The target is a DUF3501 family protein from Bacilli.

Target sequence: MTNTITRQDLIPLSTYRRGREEYLQKMITYKNNRRIQLSEHISLLFENRNTVLFQIQELVNCEDLEDPQEIDEYIDIYSDMIPNESELSATLFIELDDQSKLSDLLVSLKGIEHHLMMMVENEEVPAVFEEVHDDREFTTSVHYLKFPMTQNAKNLFSNGPTDVALILNHPNLTVKIALTPQSIKSLQKDLA

Starting minibinder sequence: RSRLERRPFRKRVRWQGREYNFVLVFIGSDDDPEIDYLVVYDEEKKSYITLRVPREEVAAALAA

Structure prediction before any mutation:
């Protein structure tokens, strides 16, 4: 399995659309062990080649995109989300039905980009967010981030049962969520 | 440049009387299997927000 995506890795759109419902169910099941609910309105999805390819496929479908150059552009933009063997990659979502309440929540979570870490046994692994919105009075609903792993943290993932947790320690929201063995097993594959 | 700054807007979303630039769809989970999350750019707020849209309505919201 390569760490790159090319246009030839995409299912042609007509074929994709015919099988989409089945593919969506498989991807929902696959994501079960890669999606972590941090709080009622905040979730995190660990990304790898499989989830990035799916996201590109869905973008092509939603935009009815056929131009090879435009498809290659999305591949280029989103391939950076594929983690190398010394990092984990994730997307964080802040989601709420009521747009007024969502707006209030985004204000209350200003600075969230500085407050997420992974705890691997006793090792703290701070998240590195792609963008920081410190110049605004609010944060955004979607964030791309990485967890750069030391060799010790990688070894802890590989060498047996390991306690892993996500910690969000924001002035307005403090949570700690332990990852299940199934989630840890799924993430081990990204670090191999 | 960040991924969001490199992202062209090629599609509009109309949802509940407002229009946005489409960014991506996040397919719902087993907990909420009939809802998809549309990430959109709100030009007024100059920010990315998430819309919770019934899956059956997503195509119509993107057809605007």
């Amino acid at each position: 399995m390569t760490n790159t995506i090319t246009r030839q890795d995409l299912i042609p759109l007509s074929t994709y659309r015919r099988g989409r419902e089945e593919y969506l169910q498989k991807m929902i099941t696959y994501k079960n062990n890669r999606r972590i609910q941090l709080s009622e309105h905040i979730s995190l999805l660990f990304e790898n080649r499989n989830t990035v390819l799916f996201q590109i496929q869905e973008l092509v479908n939603c935009e009815d995109l056929e131009d090879p150059q435009e498809i290659d552009e999305y591949i280029d933009i989103y391939s950076d989300m594929i983690p190398n063997e010394s990092e984990l990659s994730a997307t964080l979502f802040i989601e709420l039905d009521d747009q007024s309440k969502l707006s209030d929540l985004l204000v209350s979570l200003k600075g969230i980009e500085h407050h997420l870490m992974m705890m691997v046994e006793n090792e703290e692994v701070p998240a590195v967010f792609e963008e920081v919105h410190d110049d605004r009075e609010f944060t955004t609903s979607v964030h791309y981030l990485k967890f750069p792993m030391t060799q010790n943290a990688k070894n802890l993932f590989s060498n047996g049962p390991t306690d892993v947790a996500l910690i969000l320690n924001h002035p307005n929201l403090t949570v700690k969520i332990a990852l299940t063995p199934q989630s840890i097993k799924s993430l081990q594959k990204d670090l191999a | 440049r960040s991924r969001l700054e490199r992202r062209p807007f090629r599609k509009r979303v109309r949802w509940q009387g407002r229009e946005y630039n489409f960014v991506l769809v996040f397919i719902g989970s087993d907990d909420d299997p009939e809802i998809d999350y549309l990430v959109v750019y709100d030009e007024e707020k100059k920010s990315y927000i998430t819309l919770r849209v019934p899956r059956e309505e997503v195509a119509a919201a993107l057809a605007a």

All structures and binding effects described here come from computation rather than experiment.

## Mutant 1: Arg10→Phe, Phe26→Tyr

Substituting Arg10→Phe and Phe26→Tyr in the binder is predicted to be harmful relative to the starting design, which serves as the reference until a mutant outscores it. Loop residue Arg10 forms salt bridges with target Glu70 and Glu73 and a hydrogen bond to Tyr74, whereas phenylalanine offers only packing. On strand 2, Tyr26 adds a hydrogen bond to target Tyr144. A nonpolar ring may suit the acidic patch poorly, but neither substitution is tested alone.

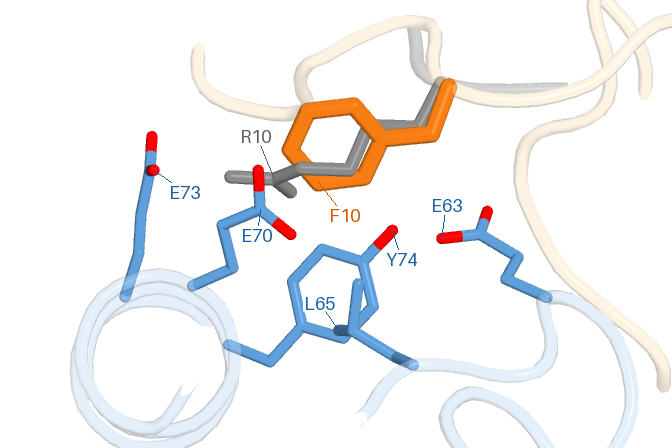
Arg10→Phe, with the old side chain in gray, the new one in orange, and target Glu63, Leu65, Glu70, Glu73 and Tyr74 in blue. The close-ups each come from a single predicted structure, whose polar contacts are dashed; some don't hold up in repeat predictions, and the text doesn't count them.

## Mutant 2: Arg7→Trp, Val23→Ile

The mutant carrying Arg7→Trp and Val23→Ile scores below the reference. Loop residue Arg7 pairs with target Glu63 and hydrogen-bonds to Tyr74 and Tyr78; tryptophan trades these bonds for added packing against Leu59 and Ile77. Binder position 23, on strand 2, only grazes the target with either side chain, so the lost polar contacts are the likelier cause.

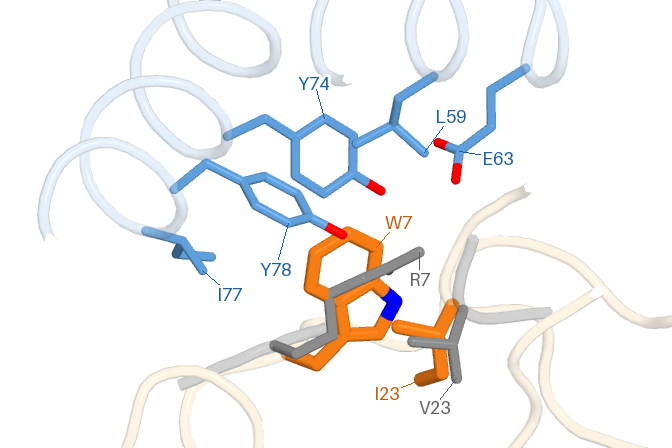
Arg7→Trp and Val23→Ile beside target Leu59, Glu63, Tyr74, Ile77 and Tyr78.

## Mutant 3: Leu4→Phe, Leu24→Phe

Together, binder Leu4→Phe and Leu24→Phe are predicted to be harmless, but bring no clear gain and are not kept. In the loop, Phe4 retains contact with target Tyr144 and adds Glu131 and Val142. On strand 2, Phe24 stays against target Gln55 and Leu59 and also reaches Phe93. The larger rings appear to fit without contributing much.

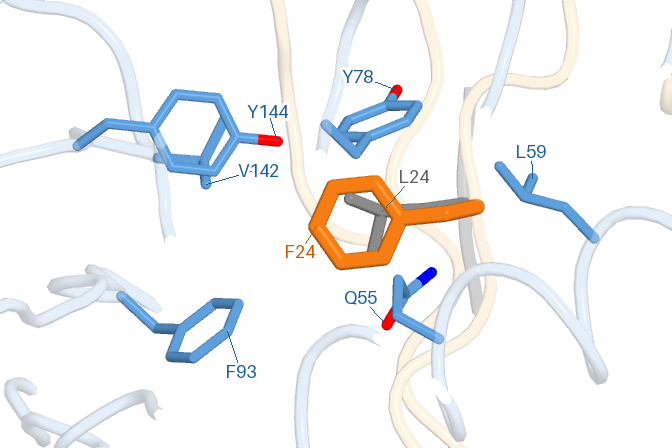
Binder Leu24→Phe among target Gln55, Leu59, Tyr78, Phe93, Val142 and Tyr144.

## Mutant 4: Arg3→Tyr, Phe22→Ile

With Arg3→Tyr and Phe22→Ile, the design is predicted to bind worse. Loop residue Tyr3 gains a hydrogen bond to the backbone of target Asp80, but gives up arginine's packing against Ile77 and Tyr78 and its salt bridge with Glu130. On strand 2, Phe22 covers target Leu59, Cys62 and Glu63, while isoleucine reaches only Cys62. Reduced hydrophobic contact at either site could account for the decline.

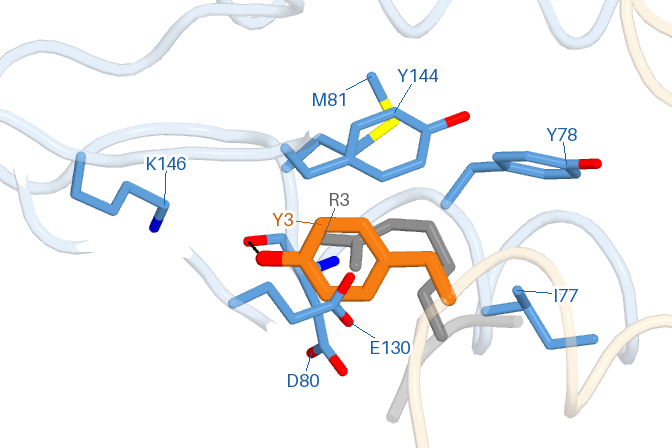
Arg3→Tyr near target Ile77, Tyr78, Asp80, Met81, Glu130 and Tyr144.

## Mutant 5: Arg3→Ile

The predicted effect of Arg3→Ile is positive, and this mutant becomes the reference. Isoleucine preserves the packing against target Ile77, Tyr78, Met81, Glu130 and Tyr144, keeps the backbone hydrogen bond to Glu130, and adds contact with Asp80. The salt bridge to Glu130 disappears, suggesting that a compact nonpolar side chain is worth more than a charge pair in this largely hydrophobic site.

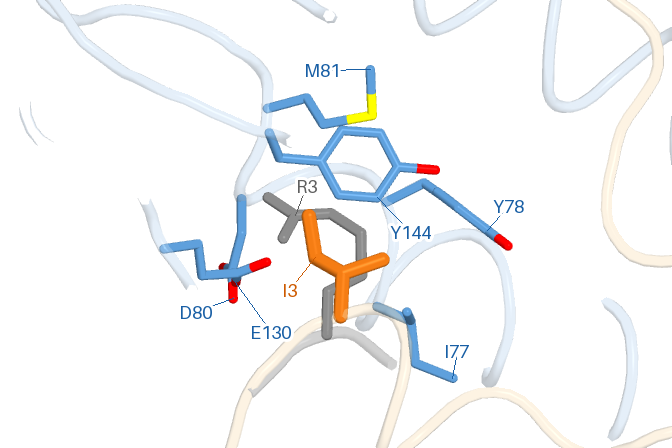
Arg3→Ile with target Ile77, Tyr78, Asp80, Met81, Glu130 and Tyr144.

## Mutant 6: Ser47→Trp, Ile49→Gln

Ser47→Trp and Ile49→Gln, both on strand 4, are computed to be roughly neutral and are not carried forward. Where serine makes little contact, Trp47 lies against target His133, Arg136, Phe138 and Thr140 and hydrogen-bonds to the Thr139 backbone. Binder position 49 remains peripheral. Losses elsewhere, including the main-chain hydrogen bond between binder Tyr48 and target Ser141, may cancel the gain.

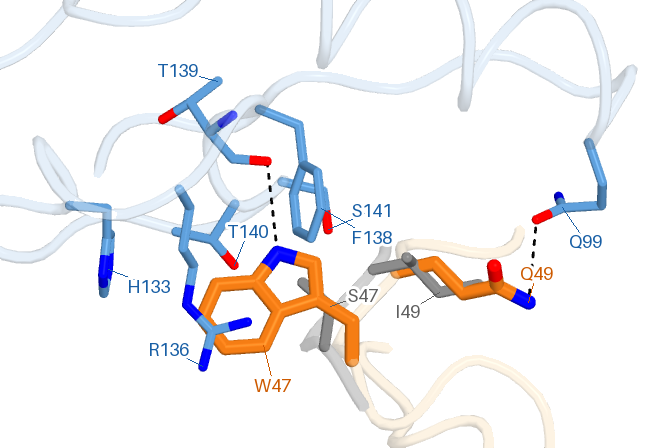
Ser47→Trp and Ile49→Gln beside target Gln99, His133, Arg136 and Phe138 through Ser141.

## Mutant 7: Ile3→Trp

Ile3→Trp is computed to be unfavorable, so isoleucine stays. Tryptophan maintains the backbone hydrogen bond to target Glu130 and still meets Ile77, Tyr78 and Tyr144, but loses Asp80 and Met81. The broad, rigid indole probably fits this site less closely than the branched side chain does.

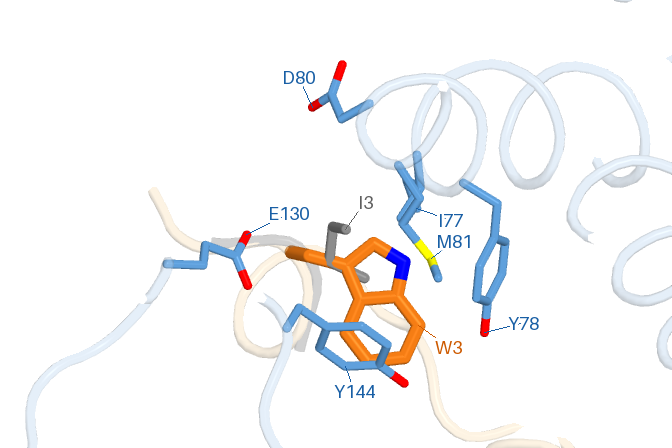
Ile3→Trp among target Ile77, Tyr78, Asp80, Met81, Glu130 and Tyr144.

## Mutant 8: Arg55→Val

The Arg55→Val mutant scores about level with the reference, which is unchanged. Arg55, on the binder's helix, only brushes target Leu24 and Ile28, and valine makes no lasting contact. This position appears to contribute little directly to the interface.

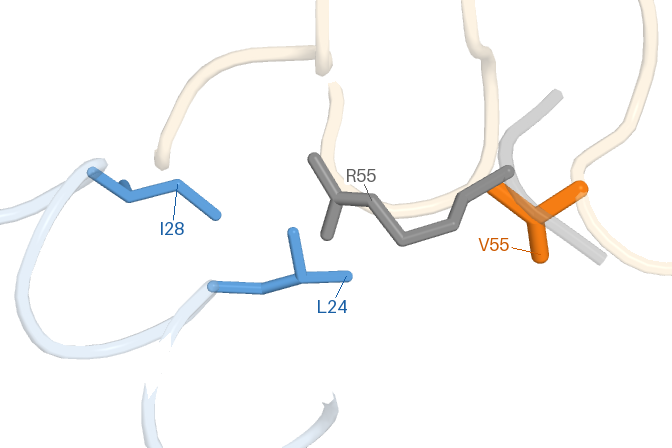
Arg55→Val with target Leu24 and Ile28.

## Mutant 9: Tyr37→Val, Arg55→Met

Combining Tyr37→Val with Arg55→Met is predicted to be helpful, and both enter the reference. On strand 3, Tyr37 hydrogen-bonds to target Arg35 and rests against Glu95; valine loses the bond and most of that packing. Met55 has no persistent target partner. These local changes do not explain the gain, but binder Thr50 acquires hydrogen bonds with target Ile94 and Gln99 and contact with Ser141. A smaller residue at position 37 may let the neighboring strand settle closer, although the substitutions are not tested separately.

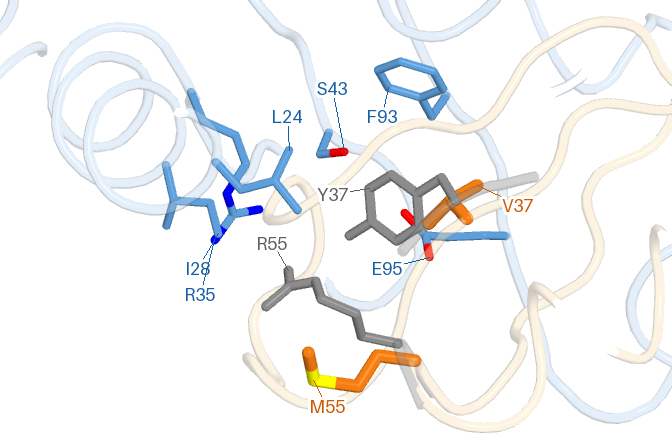
Tyr37→Val and Arg55→Met with target Leu24, Ile28, Arg35, Ser43, Phe93 and Glu95.

## Mutant 10: Phe26→Ile, Gly28→Glu

The predicted effect of Phe26→Ile with Gly28→Glu is negligible, and neither is retained. Ile26 keeps contact with target Phe93 but loses Leu45. Loop residue Glu28, like glycine, scarcely meets target Arg35 and forms no salt bridge despite its complementary charge. New packing of binder Val37 and Thr50 against target Glu95 may compensate for the missing ring.

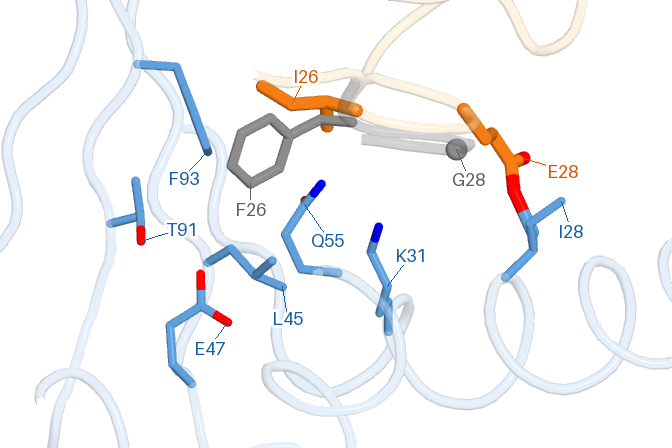
Phe26→Ile and Gly28→Glu near target Ile28, Lys31, Leu45, Gln55 and Phe93.

## Mutant 11: Phe22→Ile, Leu24→Phe

A binder bearing Phe22→Ile and Leu24→Phe scores far below the reference. Ile22 loses target Leu59 and makes only glancing contact with Cys62 and Glu63. Phe24 also leaves target Leu59, meeting Met81 and Tyr144 instead. Since Leu24→Phe is tolerated in mutant 3 and Phe22→Ile also accompanies the decline in mutant 4, removal of the Phe22 ring is the stronger suspect, perhaps aggravated by changing its strand neighbor.

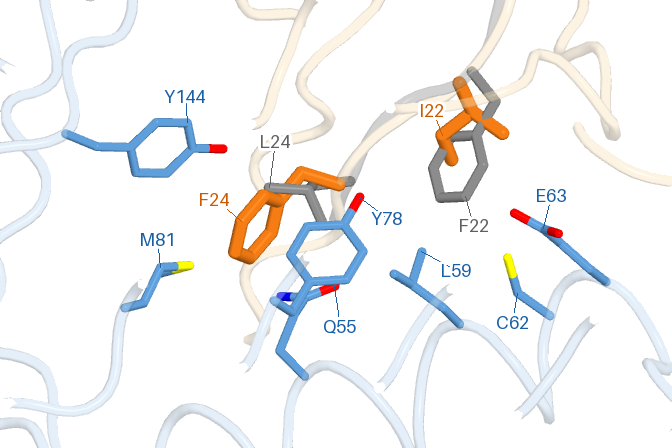
Binder Phe22→Ile and Leu24→Phe beside target Gln55, Leu59, Cys62, Glu63, Tyr78, Met81 and Tyr144.

## Mutant 12: Ser2→Arg

With Ser2→Arg, the design is predicted to bind about as well as before, and serine stays. Either loop residue lies against target Glu130 and Glu131. Arginine loses serine's hydrogen bond to Glu131 and forms no salt bridge, so merely placing a positive charge near these acids seems to offer little.

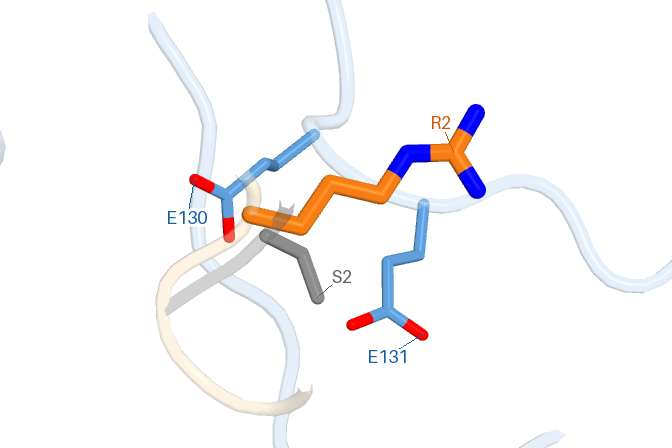
Ser2→Arg next to target Glu130 and Glu131.

## Mutant 13: Arg7→Ser, Phe22→Ser

For Arg7→Ser with Phe22→Ser, the predicted effect is negative. Ser7 hydrogen-bonds to target Tyr78 but lacks arginine's links to Glu63 and Tyr74. Ser22 no longer engages the target, giving up the packing against Leu59, Cys62 and Glu63. Both truncations plausibly contribute, in line with the earlier mutants at these positions.

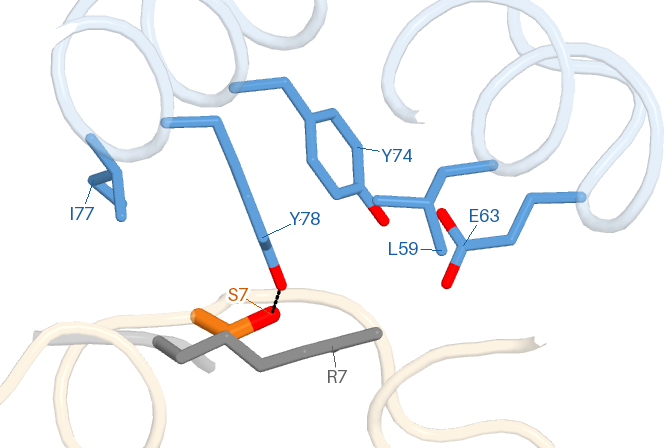
Arg7→Ser with target Leu59, Glu63, Tyr74, Ile77 and Tyr78.

## Mutant 14: Leu24→Asp, Asp30→Tyr

The binder with Leu24→Asp and Asp30→Tyr scores above the reference and replaces it. Asp24 keeps leucine's packing against target Gln55, Leu59 and Tyr78 while adding hydrogen bonds to Gln55, Tyr78 and Tyr144, whose amide and hydroxyl groups are suitable donors for a carboxylate. In the following loop, Asp30 has only marginal contact, whereas Tyr30 spreads over target Arg35, Gln37, Ser43 and Glu95. Either substitution, or both, could supply the gain.

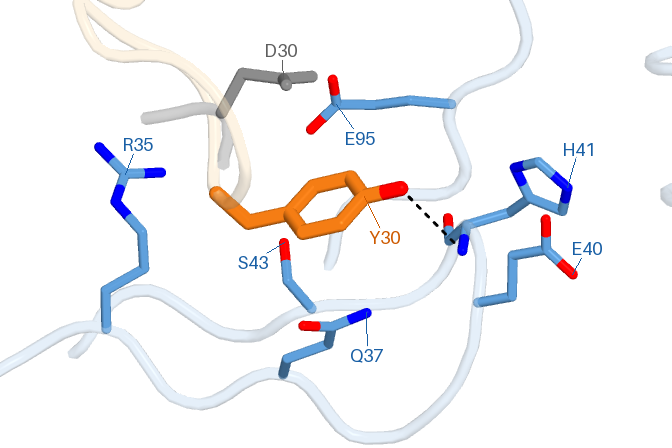
Asp30→Tyr near target Arg35, Gln37, Glu40, His41, Ser43 and Glu95.

## Mutant 15: Arg10→Leu, Phe26→Tyr

Arg10→Leu with Phe26→Tyr is predicted to be harmless but no improvement, so the reference stands. Leu10 touches target Glu63 and gives up arginine's bonds to Glu70, Glu73 and Tyr74. Tyr26 gains a hydrogen bond to target Tyr144 as binder Asp24 loses its own, possibly an even exchange. The Arg10 salt bridges thus appear dispensable here; the contrast with mutant 1 could reflect leucine versus phenylalanine or the intervening substitutions.

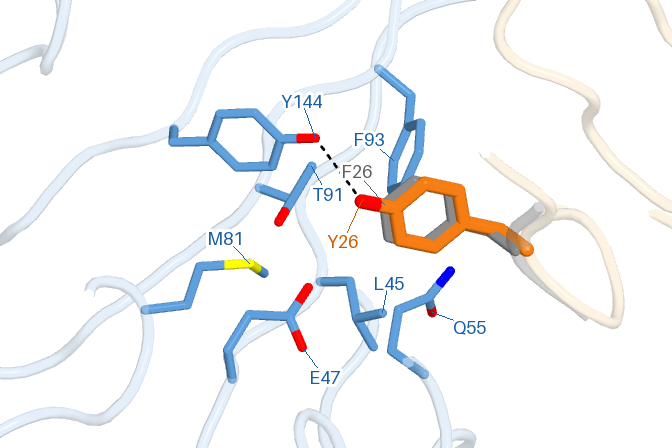
Phe26→Tyr among target Leu45, Gln55, Thr91, Phe93 and Tyr144.

## Final design and target preferences

Mutant 14 is the best design overall and is predicted to bind far better than the start. It carries Arg3→Ile, Leu24→Asp, Asp30→Tyr, Tyr37→Val and Arg55→Met.

Final sequence: RSILERRPFRKRVRWQGREYNFVDVFIGSYDDPEIDVLVVYDEEKKSYITLRVPMEEVAAALAA

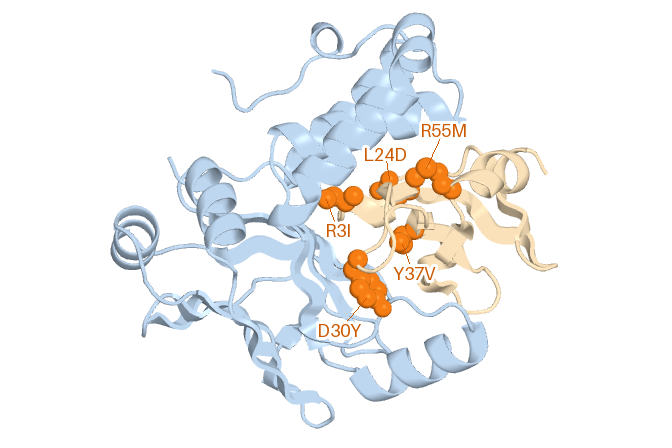
The final complex, with the target in pale blue, the binder in pale orange, and side chains that differ from the start as orange spheres.

The binder's N-terminal loop and strand 2 carry much of the modelled interface. The predictions favor a compact, branched hydrophobic residue at position 3, facing target Ile77, Tyr78 and Met81, a preference supported by single substitutions. Paired substitutions suggest keeping Arg7 for its polar bonds to target Glu63, Tyr74 and Tyr78, and the Phe22 ring over target Leu59 and Cys62. Binder position 26, against target Phe93, appears more tolerant. Binder Ile27 lies against target Leu24, Ile28 and Phe54, and binder Arg52 pairs with target Glu95 and Asp97, though neither is varied.

The predictions also favor a hydrogen-bond acceptor at binder position 24 together with an aromatic residue at 30, and a small hydrophobic residue at 37 together with methionine at 55. They argue against tryptophan at position 3 and, less directly, against removing the charge at 7 or the ring at 22. Extra bulk at 4 or 47 and new charges at 2 or 28 bring no computed benefit in the mutants examined.